# A helical minibinder against an HPr domain-containing protein

The target, an HPr domain-containing protein: MSALSPAAAPCLSEAQPSTPVSGDSNGPDAGSVARRDVEIINRRGLHARAAAKFVKTAEVFQAEISVSHRGQSVSGRSIMGLMMLAAGPGSTIALEASGPEAAPALEALAALVADRFHETD

The starting binder, 89 residues long: MNPDFRALIEAIIEFVRALLADPDSKLAERRLRDTERALRRYLRKNLSKGKQREIQRFAKQLFKDNKEQAKGDPDEMREVLRLLEASVQ

A model of the two together, with the target as the first chain:
Amino acid sequence: MSALSPAAAPCLSEAQPSTPVSGDSNGPDAGSVARRDVEIINRRGLHARAAAKFVKTAEVFQAEISVSHRGQSVSGRSIMGLMMLAAGPGSTIALEASGPEAAPALEALAALVADRFHETD
Amino acid sequence: MNPDFRALIEAIIEFVRALLADPDSKLAERRLRDTERALRRYLRKNLSKGKQREIQRFAKQLFKDNKEQAKGDPDEMREVLRLLEASVQ
């Protein structure tokens, strides 16, 4: 399924579609903010299957994850938001995470992107 | 949620369901056209013209690929469907 406008909508990291995880609570434990830029290198970019793998990887961590591309930010838990970034090969996306598991979430997500979303093409 | 964005997600859900049932069906073709209409509506109301063109180009390529992915990777397309359905809960 092809990606559609991200949030192109204006901008905020208020992802339109995400299920709220926030506010739970747990004390953000120094869960400091972590940030990384990663380059999309798989041939199809951040298409539906890649976005699904991103969401599946993100959802195991207690972290709020935001993904930005060309001034648009979406939740890393929103498959439709990720697809709407329209991030093709050669694009750089910015990952931000906060919360108790922010650093390991970003490490896992960056590794997934570097491994071409586990795609062979 | 923006109602045009929700309608777009719902159209995509119906398209993916039709592809999983029979990727070459007339129903799948009809759902694709419904999705294209919903996409145009959302883009026109919500994005600059430059961003609209960028996303439509990306989407055109991915629409061509969706039939092959449903045939070759139906389990991964079912996971895409599950995540889309969760997003409109």

The site on the target combines a nonpolar patch (Ile79, Met80, Met83, Met84), a helix bearing the basic Arg49, Lys53 and Lys56, and loops presenting His47, Arg70 and Ala86. Binder helix 1 gathers around Met80, helix 2 touches Met84, helix 3 follows the loops, and helix 4 lies against Ile79 and the basic helix.

All structures and changes in binding described here are computed, not measured. Each mutant is made from, and compared with, the incumbent, the best design so far.

## Helix 3 and the target's loops

The binder is changed by tyrosine in place of Met1 and threonine in place of Phe58. What follows is a large predicted impairment of binding. Met1 has no steady partner, whereas Phe58 rests on target Ala86. Losing that ring is a plausible cause, but the mutations are not separated, and the mutant cannot be placed reliably on the target.

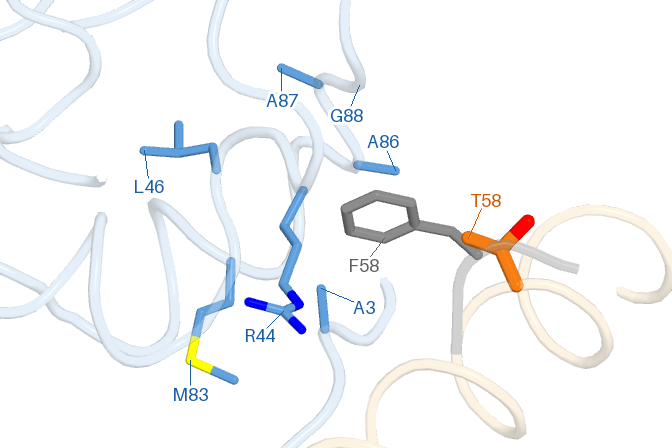
Threonine (orange) in place of Phe58 (gray), laid onto the incumbent's pose, with target Leu46, Met83 and Ala86 in blue. Each close-up shows one of several predicted models, with close polar atoms joined by dashes; the description keeps to bonds found in a majority of the models.

Once arginine is introduced in place of Lys51, the binder is predicted to be neither tighter nor weaker. The lysine grazes target Arg70 and Gln72, while the arginine lies against Arg70. The pose shifts and binder Gln69 gains a hydrogen bond to target His47, without net benefit.

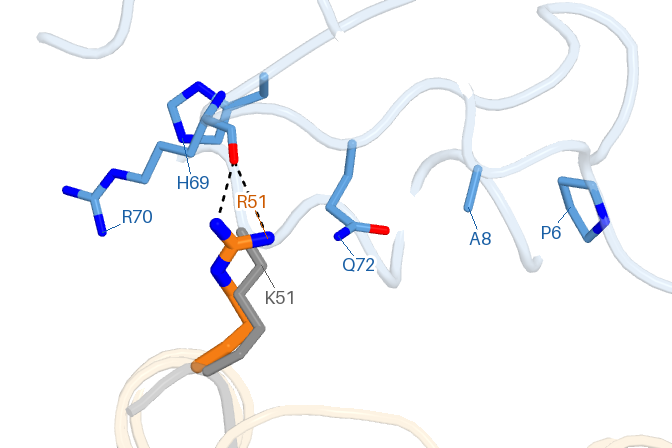
Arginine in place of Lys51, near target His69, Arg70 and Gln72.

There is reason to expect that glutamine in place of Ala59, with tyrosine in place of Glu79, leaves binding about the same. Gln59 adds a hydrogen bond to the backbone of target Met83. Tyr79 still touches target Lys56 and reaches Ala52, but gives up the salt bridge to Lys56. Gains and losses may cancel in the shifted pose, and the starting design remains the incumbent.

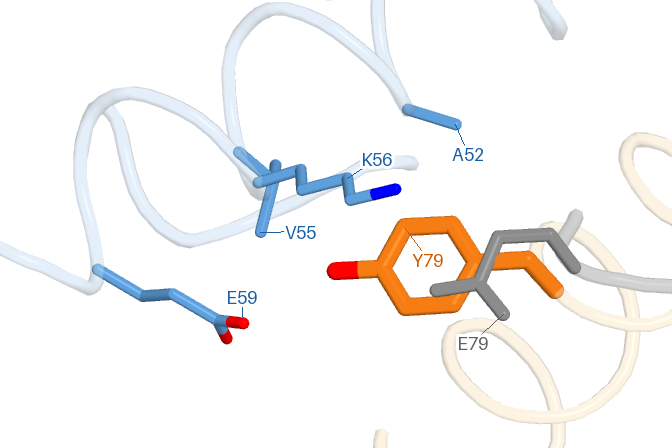
Tyrosine in place of Glu79, near target Ala52, Val55 and Lys56.

## The methionine patch and its surroundings

The binder is changed by methionine in place of Ile12 and asparagine in place of Gln89. A large enhancement of binding is predicted, and this mutant becomes the incumbent. Residue 12 meets target Met80 before and after, while residue 89 has no steady contact in either form. The pose shifts, bringing binder Phe58 onto target Leu46 and taking binder Tyr42 off target Met84. Flexible, unbranched methionine may let the surfaces settle together better, although neither mutation is tested alone.

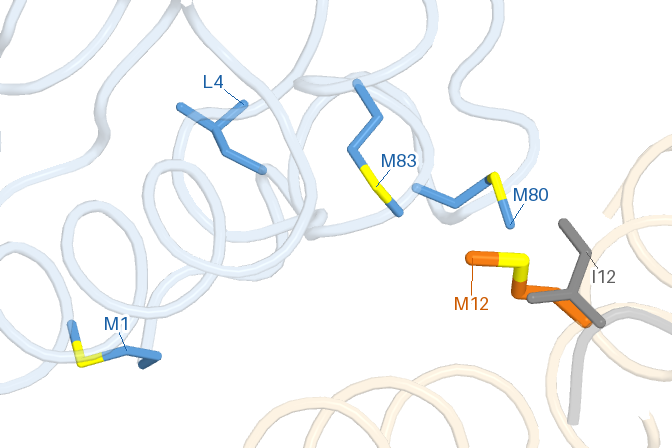
Methionine in place of Ile12, near target Met80 and Met83.

With methionine in place of Leu39 and tyrosine in place of Glu79, the binder becomes weaker in prediction. Residue 39 stays against target Met84, and Tyr79 again trades the salt bridge with target Lys56 for contact with Ala52. Binder Phe58 moves from target Leu46 to Met83, which binder Leu62 leaves. Either the lost charge or this repacking could be responsible.

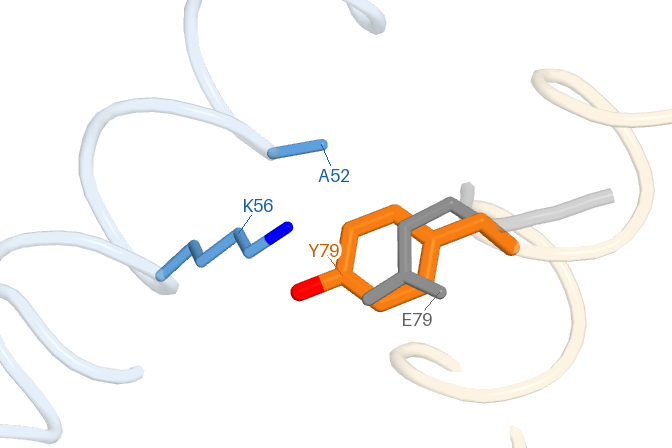
Tyrosine in place of Glu79, beside target Ala52 and Lys56.

There is reason to expect that alanine in place of Leu8 and valine in place of Leu62 weaken binding. Leu8 covers target Met80 and Met84, and Leu62 spans target His47 and Met83. Their shorter replacements only brush Met80 and Met83, respectively, and the pose shifts. The smaller side chains probably leave nonpolar surface poorly covered.

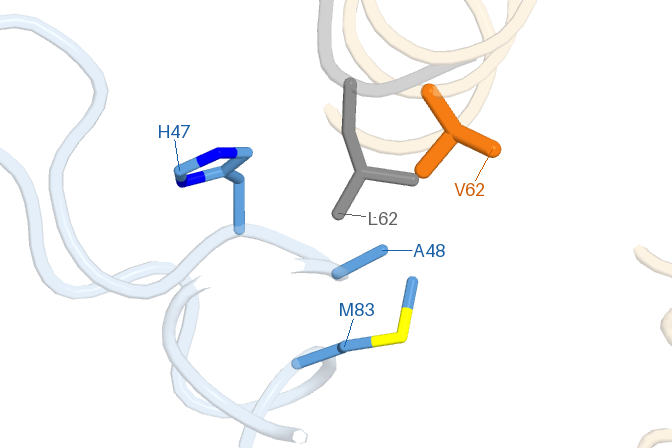
Valine in place of Leu62, near target His47, Ala48 and Met83.

The binder receives tyrosine in place of Asp4 and leucine in place of Val88. Severe impairment of predicted binding follows. Neither position touches the target steadily, before or after. The pose shifts and binder Phe58 leaves target Leu46, but direct contacts do not explain the loss.

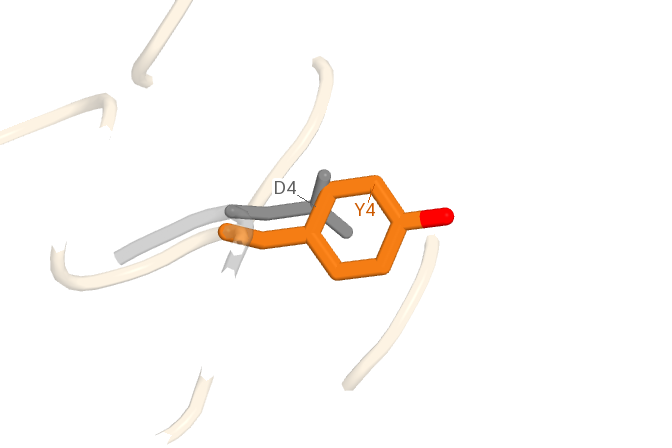
Tyrosine in place of Asp4, with no target residue close enough to draw.

Once tyrosine stands in place of Phe5 and aspartate in place of Glu76, the modelled binding is weaker. Tyr5 keeps the contact with target Met80 and adds hydrogen bonds to Ser78 and the Gly81 backbone. Asp76 retains the salt bridge to target Arg49, while binder Arg82 approaches the like-charged target Lys56. New hydrogen bonds need not repay the cost of taking polar groups out of water, though either mutation could be at fault.

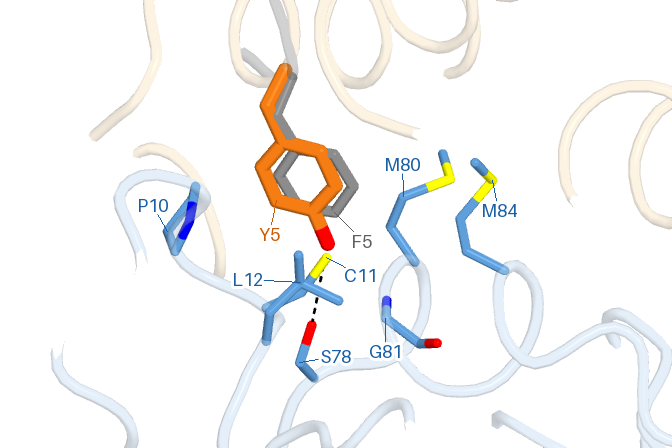
Tyrosine in place of Phe5, near target Ser78, Met80 and Gly81.

Asparagine in place of Leu62 is expected to make binding neither stronger nor weaker. It stays against target His47 and exchanges contact with Met83 for a hydrogen bond to the Ala48 backbone. That bond apparently offsets the lost packing, a compensation unavailable to valine's side chain. The incumbent keeps Leu62.

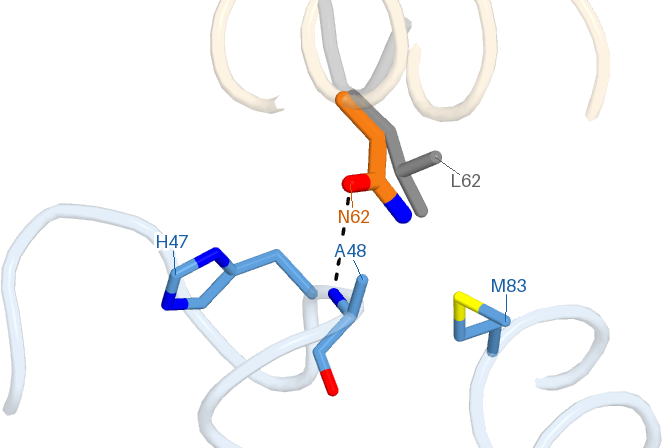
Asparagine in place of Leu62, near target His47, Ala48 and Met83.

The binder is changed by isoleucine in place of Phe5 and phenylalanine in place of Ile55. The predicted result is a large impairment. Residue 5 loses its hold on target Met80, residue 55 keeps target Met84 but loses Ala86, and binder Phe58 parts from target Leu46. Both substitutions are nonpolar, which suggests that shape matters as well as hydrophobicity.

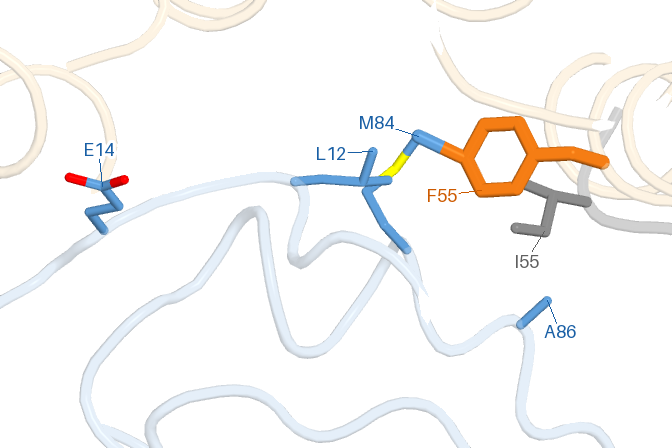
Phenylalanine in place of Ile55, near target Met84 and Ala86.

Once phenylalanine is introduced in place of Ile9, the binder is predicted to be far weaker. Both side chains touch target Met80, so the contacts alone give no explanation. The ring may be too bulky for a space shared with neighbouring residues of helix 1.

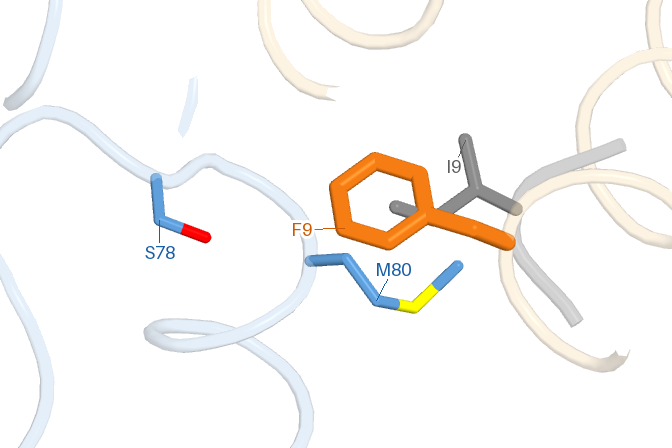
Phenylalanine in place of Ile9, beside target Ser78 and Met80.

There is reason to expect that methionine in place of Asn2 and valine in place of Leu84 make binding much weaker. Residue 2 has no steady partner in either form. Val84, like the leucine, meets target Ile79 and Met80, but the binder adopts a different pose, perhaps because a shorter side chain cannot reach them from the old one.

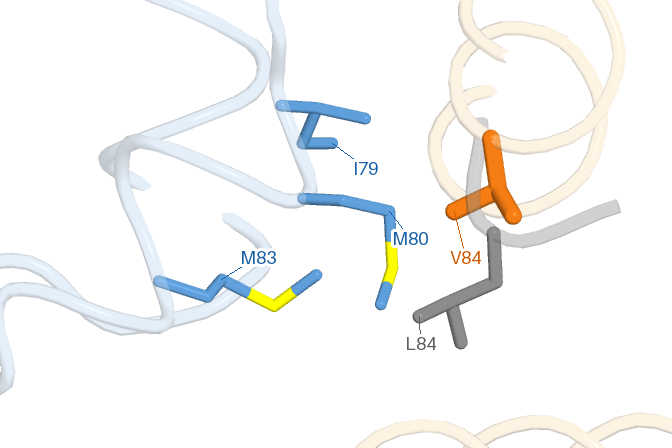
Valine in place of Leu84, near target Ile79, Met80 and Met83.

The binder takes glutamate in place of Phe5. What follows is impaired binding in the prediction. The contact with target Met80 disappears and nothing replaces it. This single mutation suggests that a carboxylate is a poor substitute for an aromatic ring beside methionine.

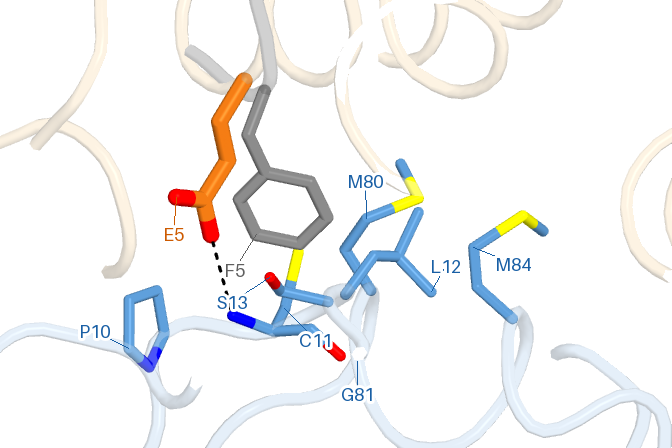
Glutamate in place of Phe5, near target Met80, Gly81 and Met84.

## The rim of the site

With tryptophan in place of Phe58 and tyrosine in place of Glu79, the binder is computed to be neither tighter nor weaker. Trp58 keeps target Leu46 and Ala86, extends to Gly45, Ala87 and Gly88, and donates a hydrogen bond to the Met83 backbone. Tyr79 again forfeits the salt bridge to target Lys56. The larger ring seems to fit, but its own effect cannot be separated from the tyrosine's.

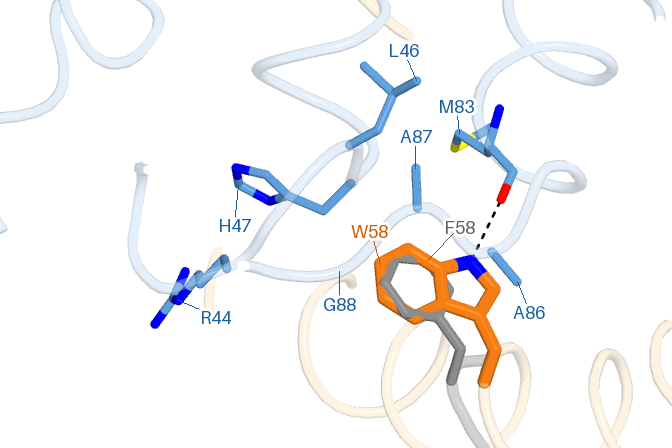
Tryptophan in place of Phe58, among target Leu46, Met83, Ala86, Ala87 and Gly88.

Arginine in place of Lys51, now on the incumbent carrying Met12 and Asn89, is expected to strengthen binding, and it is carried forward. Where lysine skims target His69, Arg70 and Gln72, arginine lies along Arg70 and forms hydrogen bonds to Gln72 and the Leu85 backbone. These bonds appear to outweigh the nearby like charge and the lost packing of binder Glu54 on target Arg70. They are absent when the same mutation is made in the starting design, so its value probably depends on the pose.

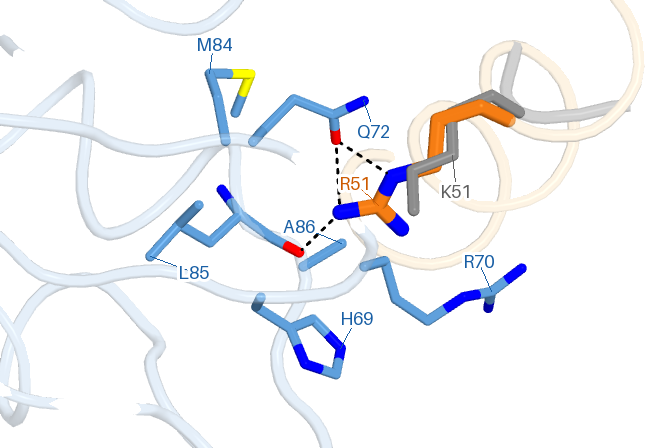
Arginine in place of Lys51, near target Arg70, Gln72 and Leu85.

The binder is changed by threonine in place of Tyr42 and tryptophan in place of Glu76. Impairment is predicted. Residue 42 has no steady target contact either way. Trp76 spreads over target Arg49, Ala52, Lys53 and Lys56 but loses the salt bridge to Arg49, which binder Asp73 takes up. An acid may suit this basic surface better, or the branched threonine may unsettle helix 2.

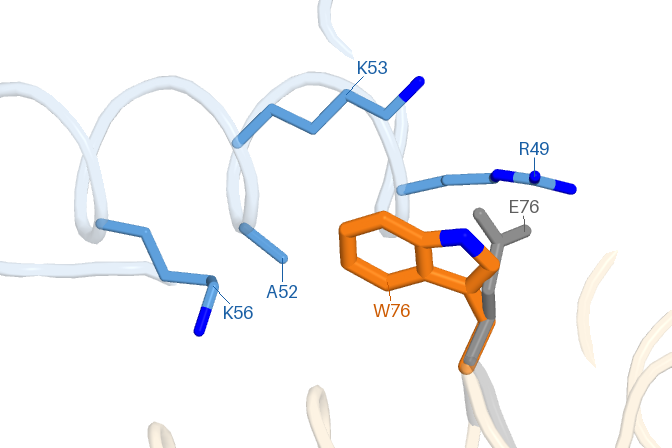
Tryptophan in place of Glu76, near target Arg49, Ala52, Lys53 and Lys56.

Once phenylalanine is in place of Tyr42 and glycine in place of Leu47, the binder is predicted to be weaker. Residue 42 still lacks a steady partner. Glycine removes the contact of Leu47 with target Gln72, and binder Asp65 loses its salt bridge to target Arg44. Lost packing and a looser loop are plausible causes.

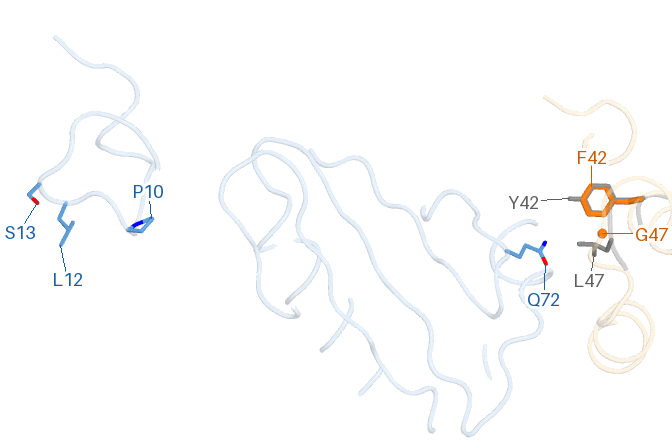
Phenylalanine in place of Tyr42 and glycine in place of Leu47, with target Pro10, Leu12, Ser13 and Gln72.

## The interface as a whole

The best design carries Met12, Arg51 and Asn89. It is predicted to bind far better than the start, and its interface is modelled with confidence.

Its sequence: MNPDFRALIEAMIEFVRALLADPDSKLAERRLRDTERALRRYLRKNLSKGRQREIQRFAKQLFKDNKEQAKGDPDEMREVLRLLEASVN

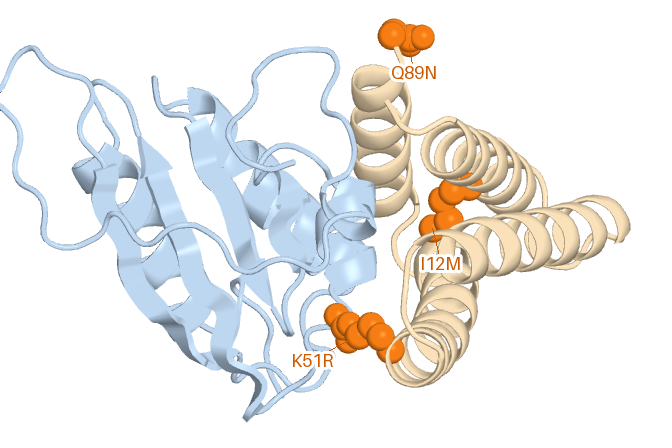
The final complex, with the target pale blue, the binder pale orange and side chains that differ from the start as orange spheres.

The predictions favor a closely fitted nonpolar cluster around target Met80, supplied by binder Phe5, Leu8, Ile9, Met12 and Leu84, with binder Val80 and Leu83 extending the cover over target Ile79. On helix 3 they favor Ile55 and an aromatic residue at 58 against target Ala86, and either leucine or asparagine at 62 beside target His47.

At the rim, the favored design places Leu47 against target Gln72 and an arginine at 51 within hydrogen-bonding reach of target Gln72 and Leu85. Its acids Glu54, Asp65, Glu76 and Glu79 pair with target Arg70, Arg44, Arg49 and Lys56, respectively.

The clearest things to avoid are phenylalanine at binder position 9 and glutamate at 5. Paired mutations also caution against shortening Leu8, Leu47, Phe58 or Leu84, and replacing rim acids with aromatic rings brings no predicted gain in any combination tried.